User: The target is an alpha/beta fold hydrolase from Halioxenophilus.

Target sequence: MEHPFMSAMAHSLCQQSLLVVRFNFEYMALIAATGKRRPPAKMPVLVAEFQHQLEAAASHWPGLSWFIGGKSMGGRVASMALNDCRAVAGVCIGYPFHPPKKYSDTRLQPLQDAEKAILIIQGTRDALGNQEEVSGYKLAASTQLLWLEDGDHDLKPRKKSGFSQQQHIVSAAQAIAQFCLA

Starting minibinder: VIRVERNPNLTDLEFEVQRKLVERAKETGYDVYANGFSYSPSGSDDDDDDDDDSPIIIGRISKENLPELLKALN

The two are predicted to dock like this:
């Protein structure tokens, strides 16, 4: 049985000198506890929650340097929180540049306004921002993109690409680790 | 639940620091991963939930400050 994406990512990341901490936003925790679907909280609420969780983690484990990030919306929230918290840099896995098929409804402002480095791990076929679309965006000079060949929004390639999702997850974790340890 | 996946290139000091980091996770509601150890409050490592919106926090352990870090964790 395949591991969930973020668990596999975390296990690969922690092979280096990194502590990996995962939490659920409150609305996600309520879905898990009740089994009922809920809409996501508004972005300002999620940003404040992320900043609070970072401060709690930093208080609980003193003496570390901190990075924030996430998959999809988690990464977007992190990019919006980044300038106003203790984190050194940000990491996004599958940044949601636009909603599916709404190509002009872009979410570039956090990436354009970033005052700290951001690493974006993106599949070249990601429906929320593919390589052709993103090559036309103007992002902050400190923002880096790592493209994973044929990967979709979950970094999953098609079989004939010669890659597997597991290979892409390992490559992403290695790049993130190098970024954080640099 | 603590699982041990130790990188063989870790020094004994690095391993001890990582062990103490994960043991402190028992006081939280976080899923925590370090080389050689992990902790999940739910007791499950193979959560079937889709991770589409998952946040992550990463703490870098400075090798040059390991003794100071170990002291702060005690």
């Amino acid at each position: 049985m395949e591991h969930p994406f973020m668990s596999a990512m975390a296990h690969s990341l922690c092979q280096q000198s990194l502590l990996v901490v995962r939490f659920n936003f409150e609305y996600m925790a309520l879905i898990a506890a009740t089994g009922k679907r809920r809409p996501p909280a508004k972005m300002p609420v999620l940003v404040a929650e992320f900043q609070h969780q970072l401060e709690a983690a930093a208080s609980h484990w003193p003496g570390l340097s901190w990075f924030i990030g996430g998959k999809s919306m988690g990464g977007r929230v992190a990019s919006m929180a980044l300038n106003d918290c203790r984190a050194v840099a940000g990491v996004c896995i599958g940044y949601p540049f636009h909603p599916p098929k709404k190509y002009s409804d872009t979410r570039l402002q956090p990436l354009q306004d970033a005052e700290k480095a951001i690493l974006i791990i993106q599949g070249t076929r990601d429906a929320l921002g593919n390589q052709e679309e993103v090559s036309g965006y103007k992002l902050a000079a400190s923002t880096q993109l790592l493209w994973l060949e044929d990967g979709d929004h979950d970094l999953k390639p098609r079989k004939k690409s010669g890659f597997s999702q597991q290979q892409h997850i390992v490559s992403a974790a290695q790049a993130i680790a190098q970024f954080c340890l640099a | 639940v603590i699982r041990v996946e130790r990188n063989p290139n870790l020094t004994d000091l690095e391993f001890e620091v990582q062990r103490k980091l994960v043991e402190r996770a028992k006081e939280t509601g976080y899923d925590v991963y370090a080389n050689g150890f992990s902790y999940s409050p739910s007791g499950s490592d193979d959560d079937d939930d889709d991770d589409d919106d998952s946040p992550i926090i990463i703490g870098r352990i400075s090798k040059e400050n390991l003794p100071e870090l170990l002291k702060a964790l005690n």

All structures and binding outcomes here are computational predictions, and none has been measured.

In the first round, is binding enhanced by the binder swaps E14Y and P55W?

Reply: No, predicted binding is diminished, so the start remains the parent, the best design so far. On strand 4, P55 rests against target F23, F25 and F50. W55 keeps these and adds target N24 and E49, while Y14 in helix 1 settles against target S17. The added contacts don't explain the decline.

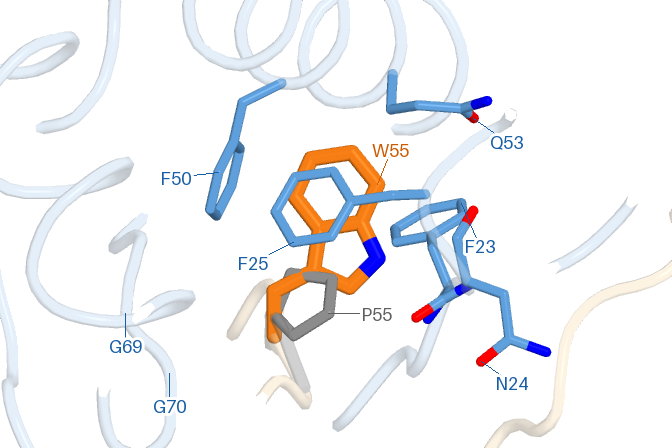
P55W, with the old side chain gray, the new one orange, and target residues including F23, F25 and F50 blue. Dashes in these pictures mark polar contacts in a single prediction; only those that persist from model to model count as bonds in the text.

User: Do T28N and I56L leave affinity intact?

Reply: No, predicted affinity drops. Loop position 28 touches target H60 either way. On strand 4, I56 fits against target M6, V20 and G69, whereas leucine packs against only M6. Isoleucine's branching may suit the strand better, though neither swap is isolated.

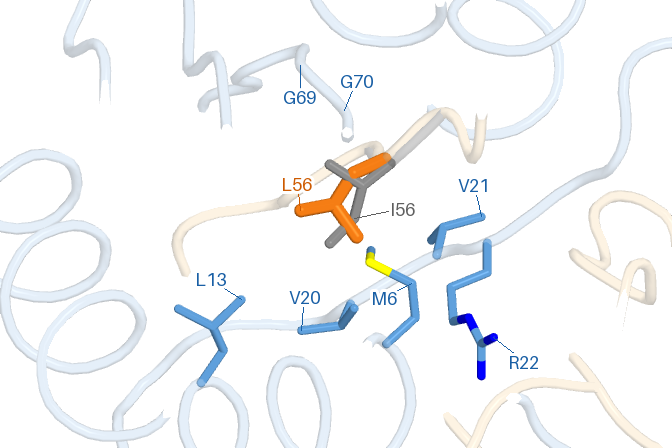
I56L near target M6, V20 and G69.

User: Should L21F be considered a downgrade from the parent?

Reply: No, it is predicted to be a lateral move, and the parent stays. In helix 1, L21 lies against target L19 and W61. Phenylalanine keeps both and reaches target L64, so this hydrophobic patch seems to accept a ring without rewarding it.

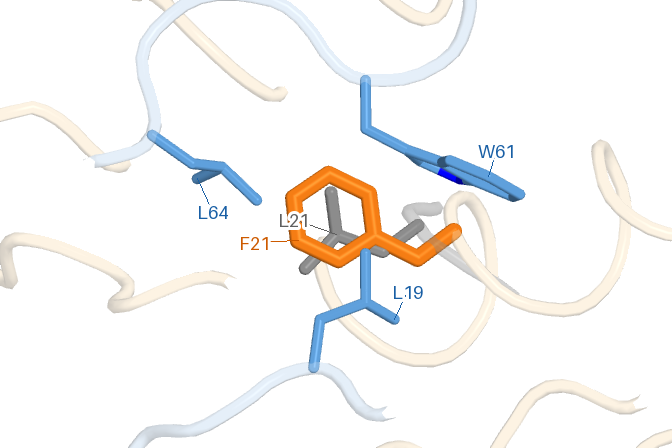
L21F beside target L19, W61 and L64.

User: Should I expect L21M to boost binding?

Reply: No, expect no real change, so L21 stays. Methionine covers the same target L19 and W61 and keeps the backbone hydrogen bond to W61. One greasy side chain apparently stands in for another.

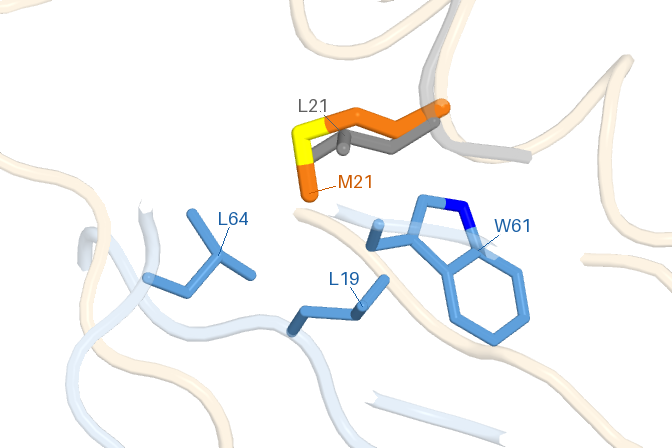
L21M with target L19, W61 and L64.

User: Is binding enhanced by A25R with D46N?

Reply: No, it is predicted to diminish. A25 in helix 1 only grazes target H60 and W61. Arginine leans on that tryptophan, but binder L21 and R24 lose packing against target L19 and H60, respectively, perhaps through crowding. Loop position 46 also loses its faint contact with target H3 and P4, so either swap could be responsible.

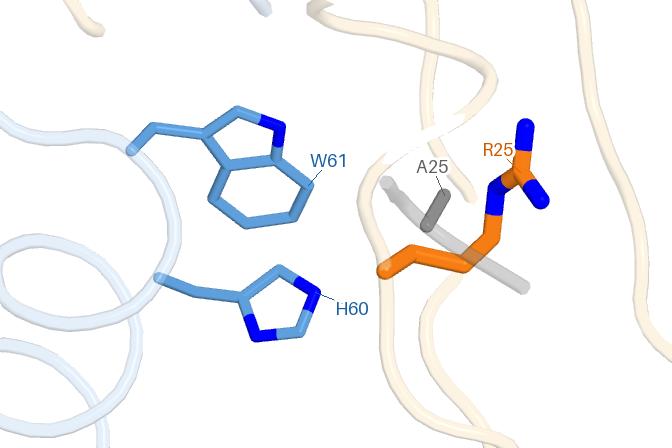
A25R next to target H60 and W61.

User: Does affinity stay intact with S54Y and R60Q?

Reply: No, computed affinity drops. Both positions keep their backbone pairing along strand 4, but position 54 trades target M6 for R22. Glutamine at 60 loses arginine's contact with target F67, its side-chain hydrogen bond to target S65 and its bond to the backbone of target C180. Shorter reach may matter, though the swaps can't be separated.

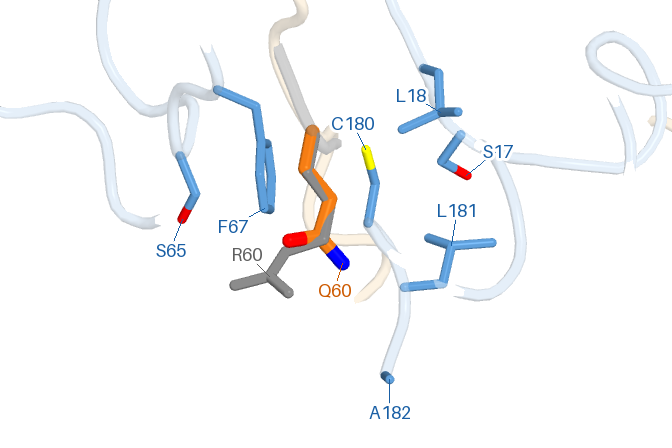
R60Q among target S65, F67, C180 and L181.

User: Is V32K with I57V a downgrade?

Reply: Yes, a large predicted downgrade. The model finds no reliable placement for this binder, so its contacts are unknown. In the parent, V32 on strand 2 touches target L19 and W61, and I57 on strand 4 nestles among target F23, F50, L54 and W66. Adding charge at one hydrophobic site and removing bulk from another could both hurt.

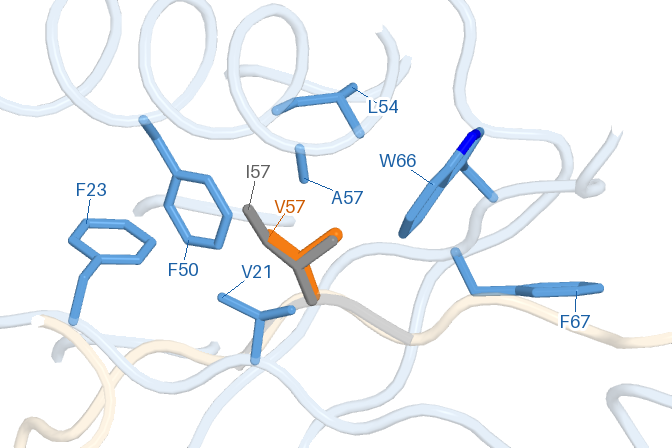
I57V with target F23, F50, L54 and W66.

User: Should I expect a boost from R24Q?

Reply: No, expect a decline. From helix 1, R24 lies against target H60 and W61 and hydrogen-bonds to the histidine's backbone. Glutamine only brushes them, probably because it is too short to do both jobs.

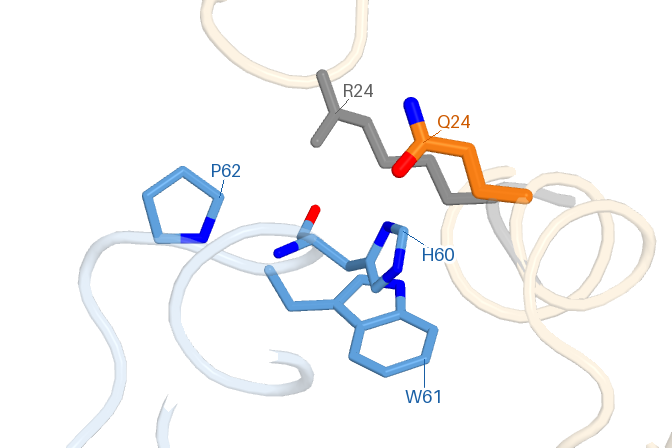
R24Q near target H60, W61 and P62.

User: Do A25S and Y33N enhance binding?

Reply: No, modelled binding is diminished. Helix position 25 has little target contact either way. Y33 on strand 2 spreads across target A10, H11, C14, V20 and R22, while asparagine holds no lasting contact. Losing the ring is the likelier cause, though it isn't tested alone.

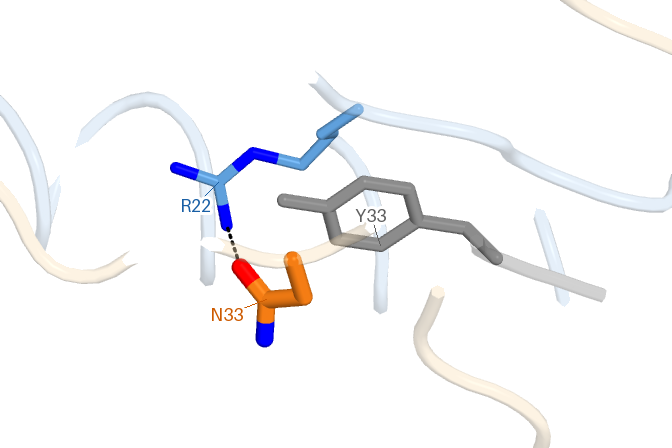
Y33N near target R22, with the old binder overlaid on the new pose.

User: Does R24Y leave affinity intact?

Reply: No, affinity is predicted to drop. Tyrosine still covers target H60 and W61 and adds V21, but arginine's hydrogen bonds with H60 disappear. Glutamine loses them too, suggesting that packing alone is not enough here.

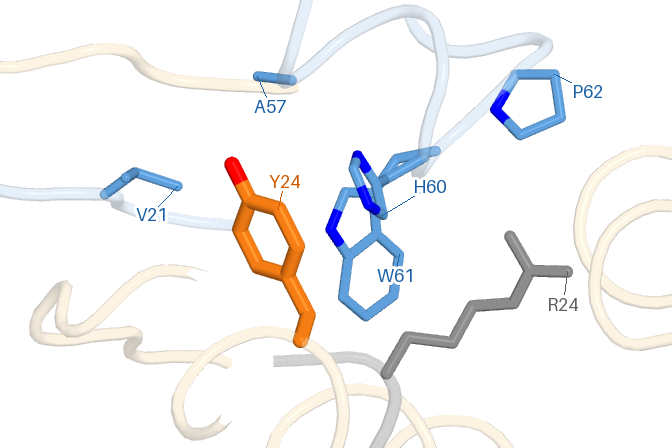
R24Y beside target V21, H60 and W61.

User: Would I56N count as a downgrade?

Reply: Yes, a predicted downgrade. Asparagine keeps the strand's backbone bond to target G69 but gives up packing against target M6, V20 and G69. A polar amide seems a poor match for this nonpolar surface.

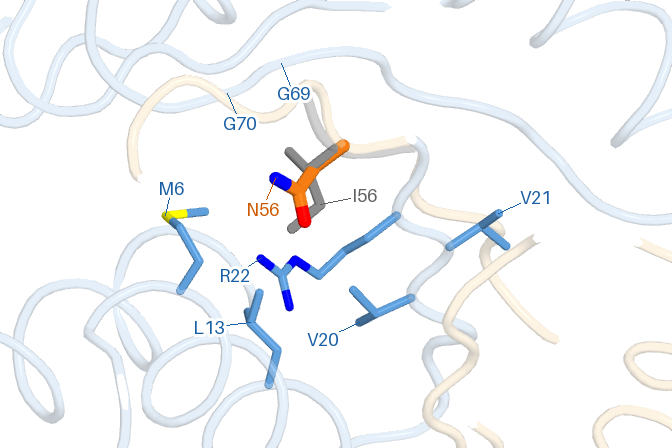
I56N among target M6, V20 and G69.

User: Is L21K likely to boost binding?

Reply: No, expect a decline. Lysine still touches target L19 and W61, but the backbone hydrogen bond to W61 is gone. Since phenylalanine and methionine are tolerated, the likely trouble is charge on a hydrophobic patch.

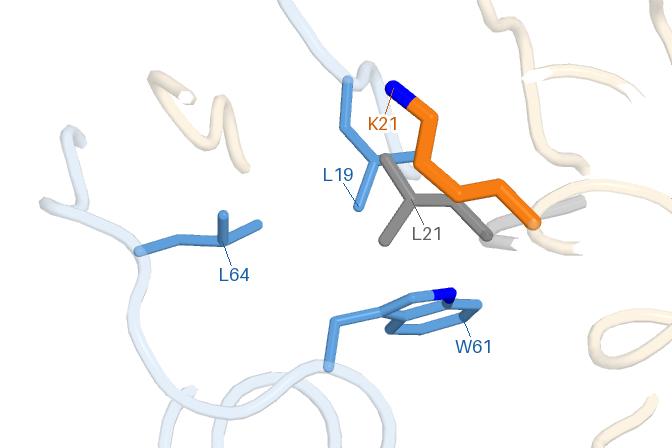
L21K with target L19, W61 and L64.

User: Is binding enhanced by S62Y?

Reply: Yes, predicted binding is enhanced, and this variant becomes the parent. S62, in the loop after strand 4, has no stable target contact. Tyrosine lies against target S65 and hydrogen-bonds to it. Binder R60 gives up its side-chain bond to that serine and gains one to the backbone of target L181. The longer side chain at 62 plausibly extends the interface edge.

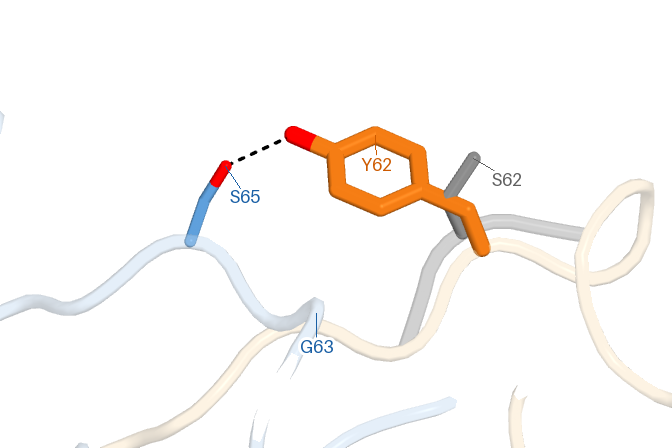
S62Y near target G63 and S65.

User: Do L21R and R60E leave this parent's affinity intact?

Reply: No, predicted affinity drops sharply. R21 retains leucine's contacts but puts charge beside target L19 and W61. E60 loses the hydrogen bonds to the backbone of target C180 and L181, as glutamate cannot donate to carbonyl oxygens the way arginine can. Both swaps may contribute.

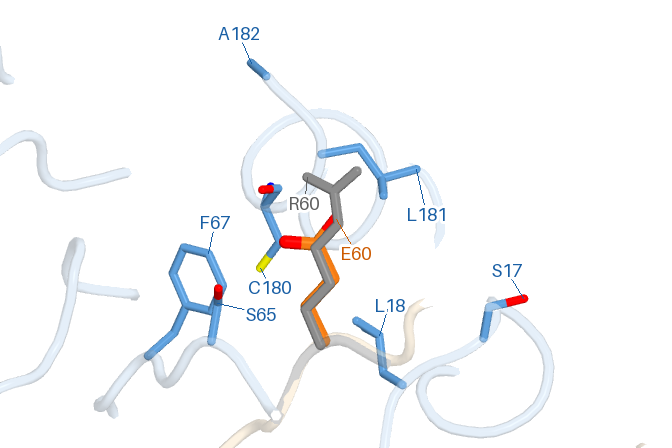
R60E among target S65, C180 and L181.

User: Should G59Y be considered a downgrade?

Reply: Yes, it is computed to be one. G59 on strand 4 pairs with target L19 through its backbone. Tyrosine keeps that and adds packing against target L19, L64 and W66, but binder R24, N35 and I56 each lose contact elsewhere. The ring may nudge the binder out of its fit.

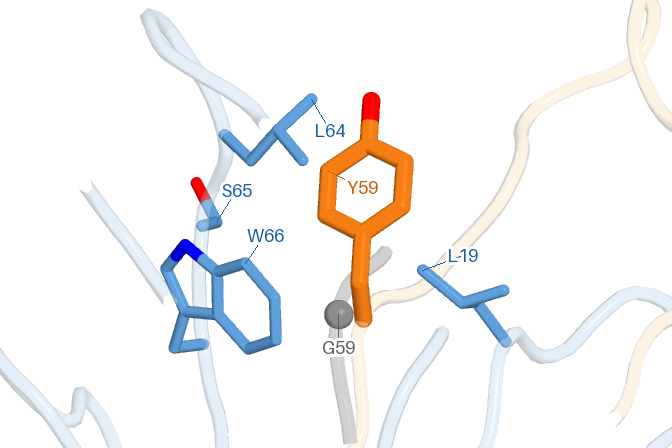
G59Y beside target L19, L64 and W66.

User: Should I expect I57L with E68A to boost binding?

Reply: Yes, a boost is predicted, and both join S62Y in the parent. L57 stays among target F23, F50, L54 and W66, exchanging target Q53 and A57 for V21. Position 68 in helix 2 has no persistent target contact before or after. Leucine may fit the hydrophobic pocket better, but an indirect effect of E68A is also possible.

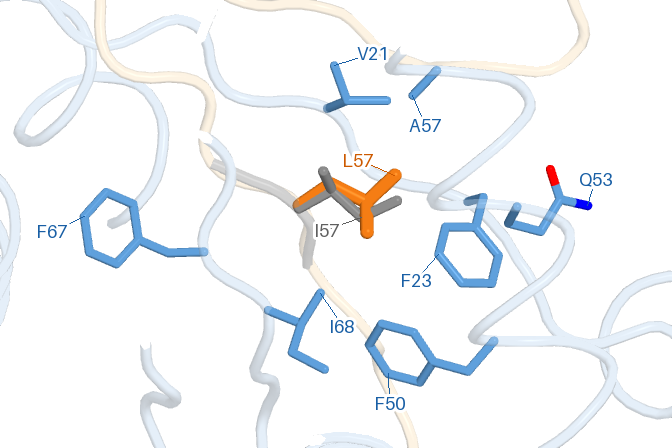
I57L with target V21, F23 and F50.

User: Does Q18N enhance binding in this round?

Reply: Yes, modelled binding is enhanced, and Q18N is carried into the parent. Neither glutamine nor asparagine at this helix 1 position makes steady contact with the target, so the contacts don't explain the gain.

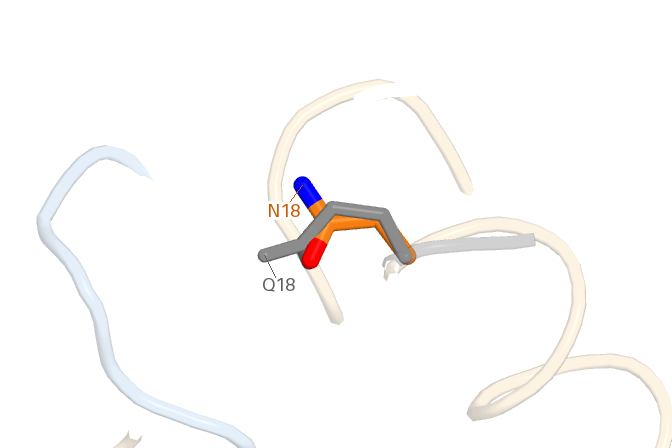
Q18N, with no target residue close enough to be drawn.

User: Do Y30H and Y33F leave affinity intact?

Reply: Yes, predicted affinity is intact, though with no gain the parent stays. In its loop, H30 keeps target V21, F23 and the hydrogen bond to target Q53, but loses packing against Q53 and W61. F33 keeps tyrosine's packing and loses the side-chain hydrogen bond to target R22, suggesting that the ring matters more than the hydroxyl.

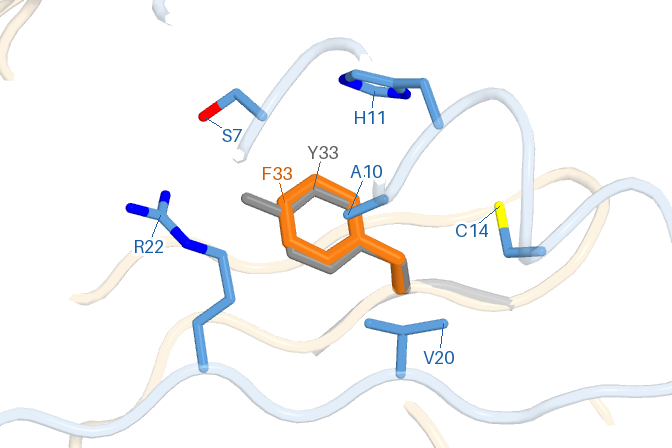
Y33F among target A10, H11, C14, V20 and R22.

User: Which design is best overall?

Reply: The one carrying Q18N, I57L, S62Y and E68A. It is predicted to bind far better than the start, with a confidently modelled interface.

Final sequence: VIRVERNPNLTDLEFEVNRKLVERAKETGYDVYANGFSYSPSGSDDDDDDDDDSPILIGRIYKENLPALLKALN

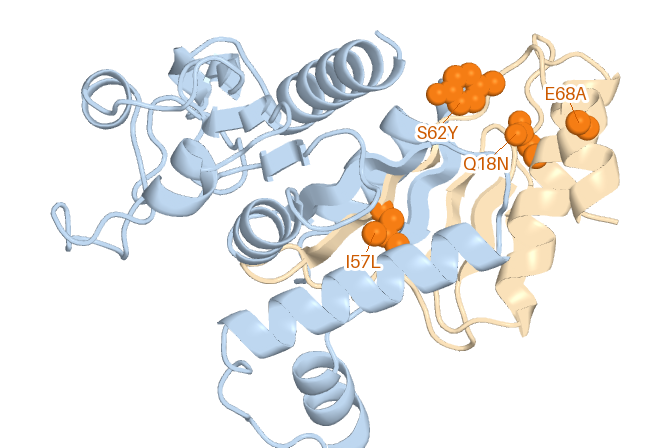
The final complex, with the target pale blue, the binder pale orange and side chains that differ from the start as orange spheres.

User: What does this target want from a binder?

Reply: The predictions favor a strand at binder positions 54 to 60 that pairs with the target's backbone on both sides and carries closely fitting side chains. That means isoleucine at 56 against target M6 and V20, and leucine or isoleucine at 57 in the pocket of target F23, F50 and W66. The best design keeps P55 and G59, since variants with large rings there fare worse despite added contacts. At the strand's end, arginine at 60 donates hydrogen bonds to the target's C-terminal backbone, and tyrosine at 62 reaches target S65.

Elsewhere on the binder, the predictions favor a hydrophobic residue at 21, and probably at 32, against target L19 and W61. They also favor arginine at 24 for target H60, aromatic rings at 30 and 33 and, for unclear reasons, asparagine at 18.

They argue against charged or small polar side chains on the hydrophobic patches, bulk at 59, and giving up the hydrogen bonds of binder R24 or R60. The advice for positions 30, 32, 33, 55, 57 and 60 is less certain because it rests on paired swaps.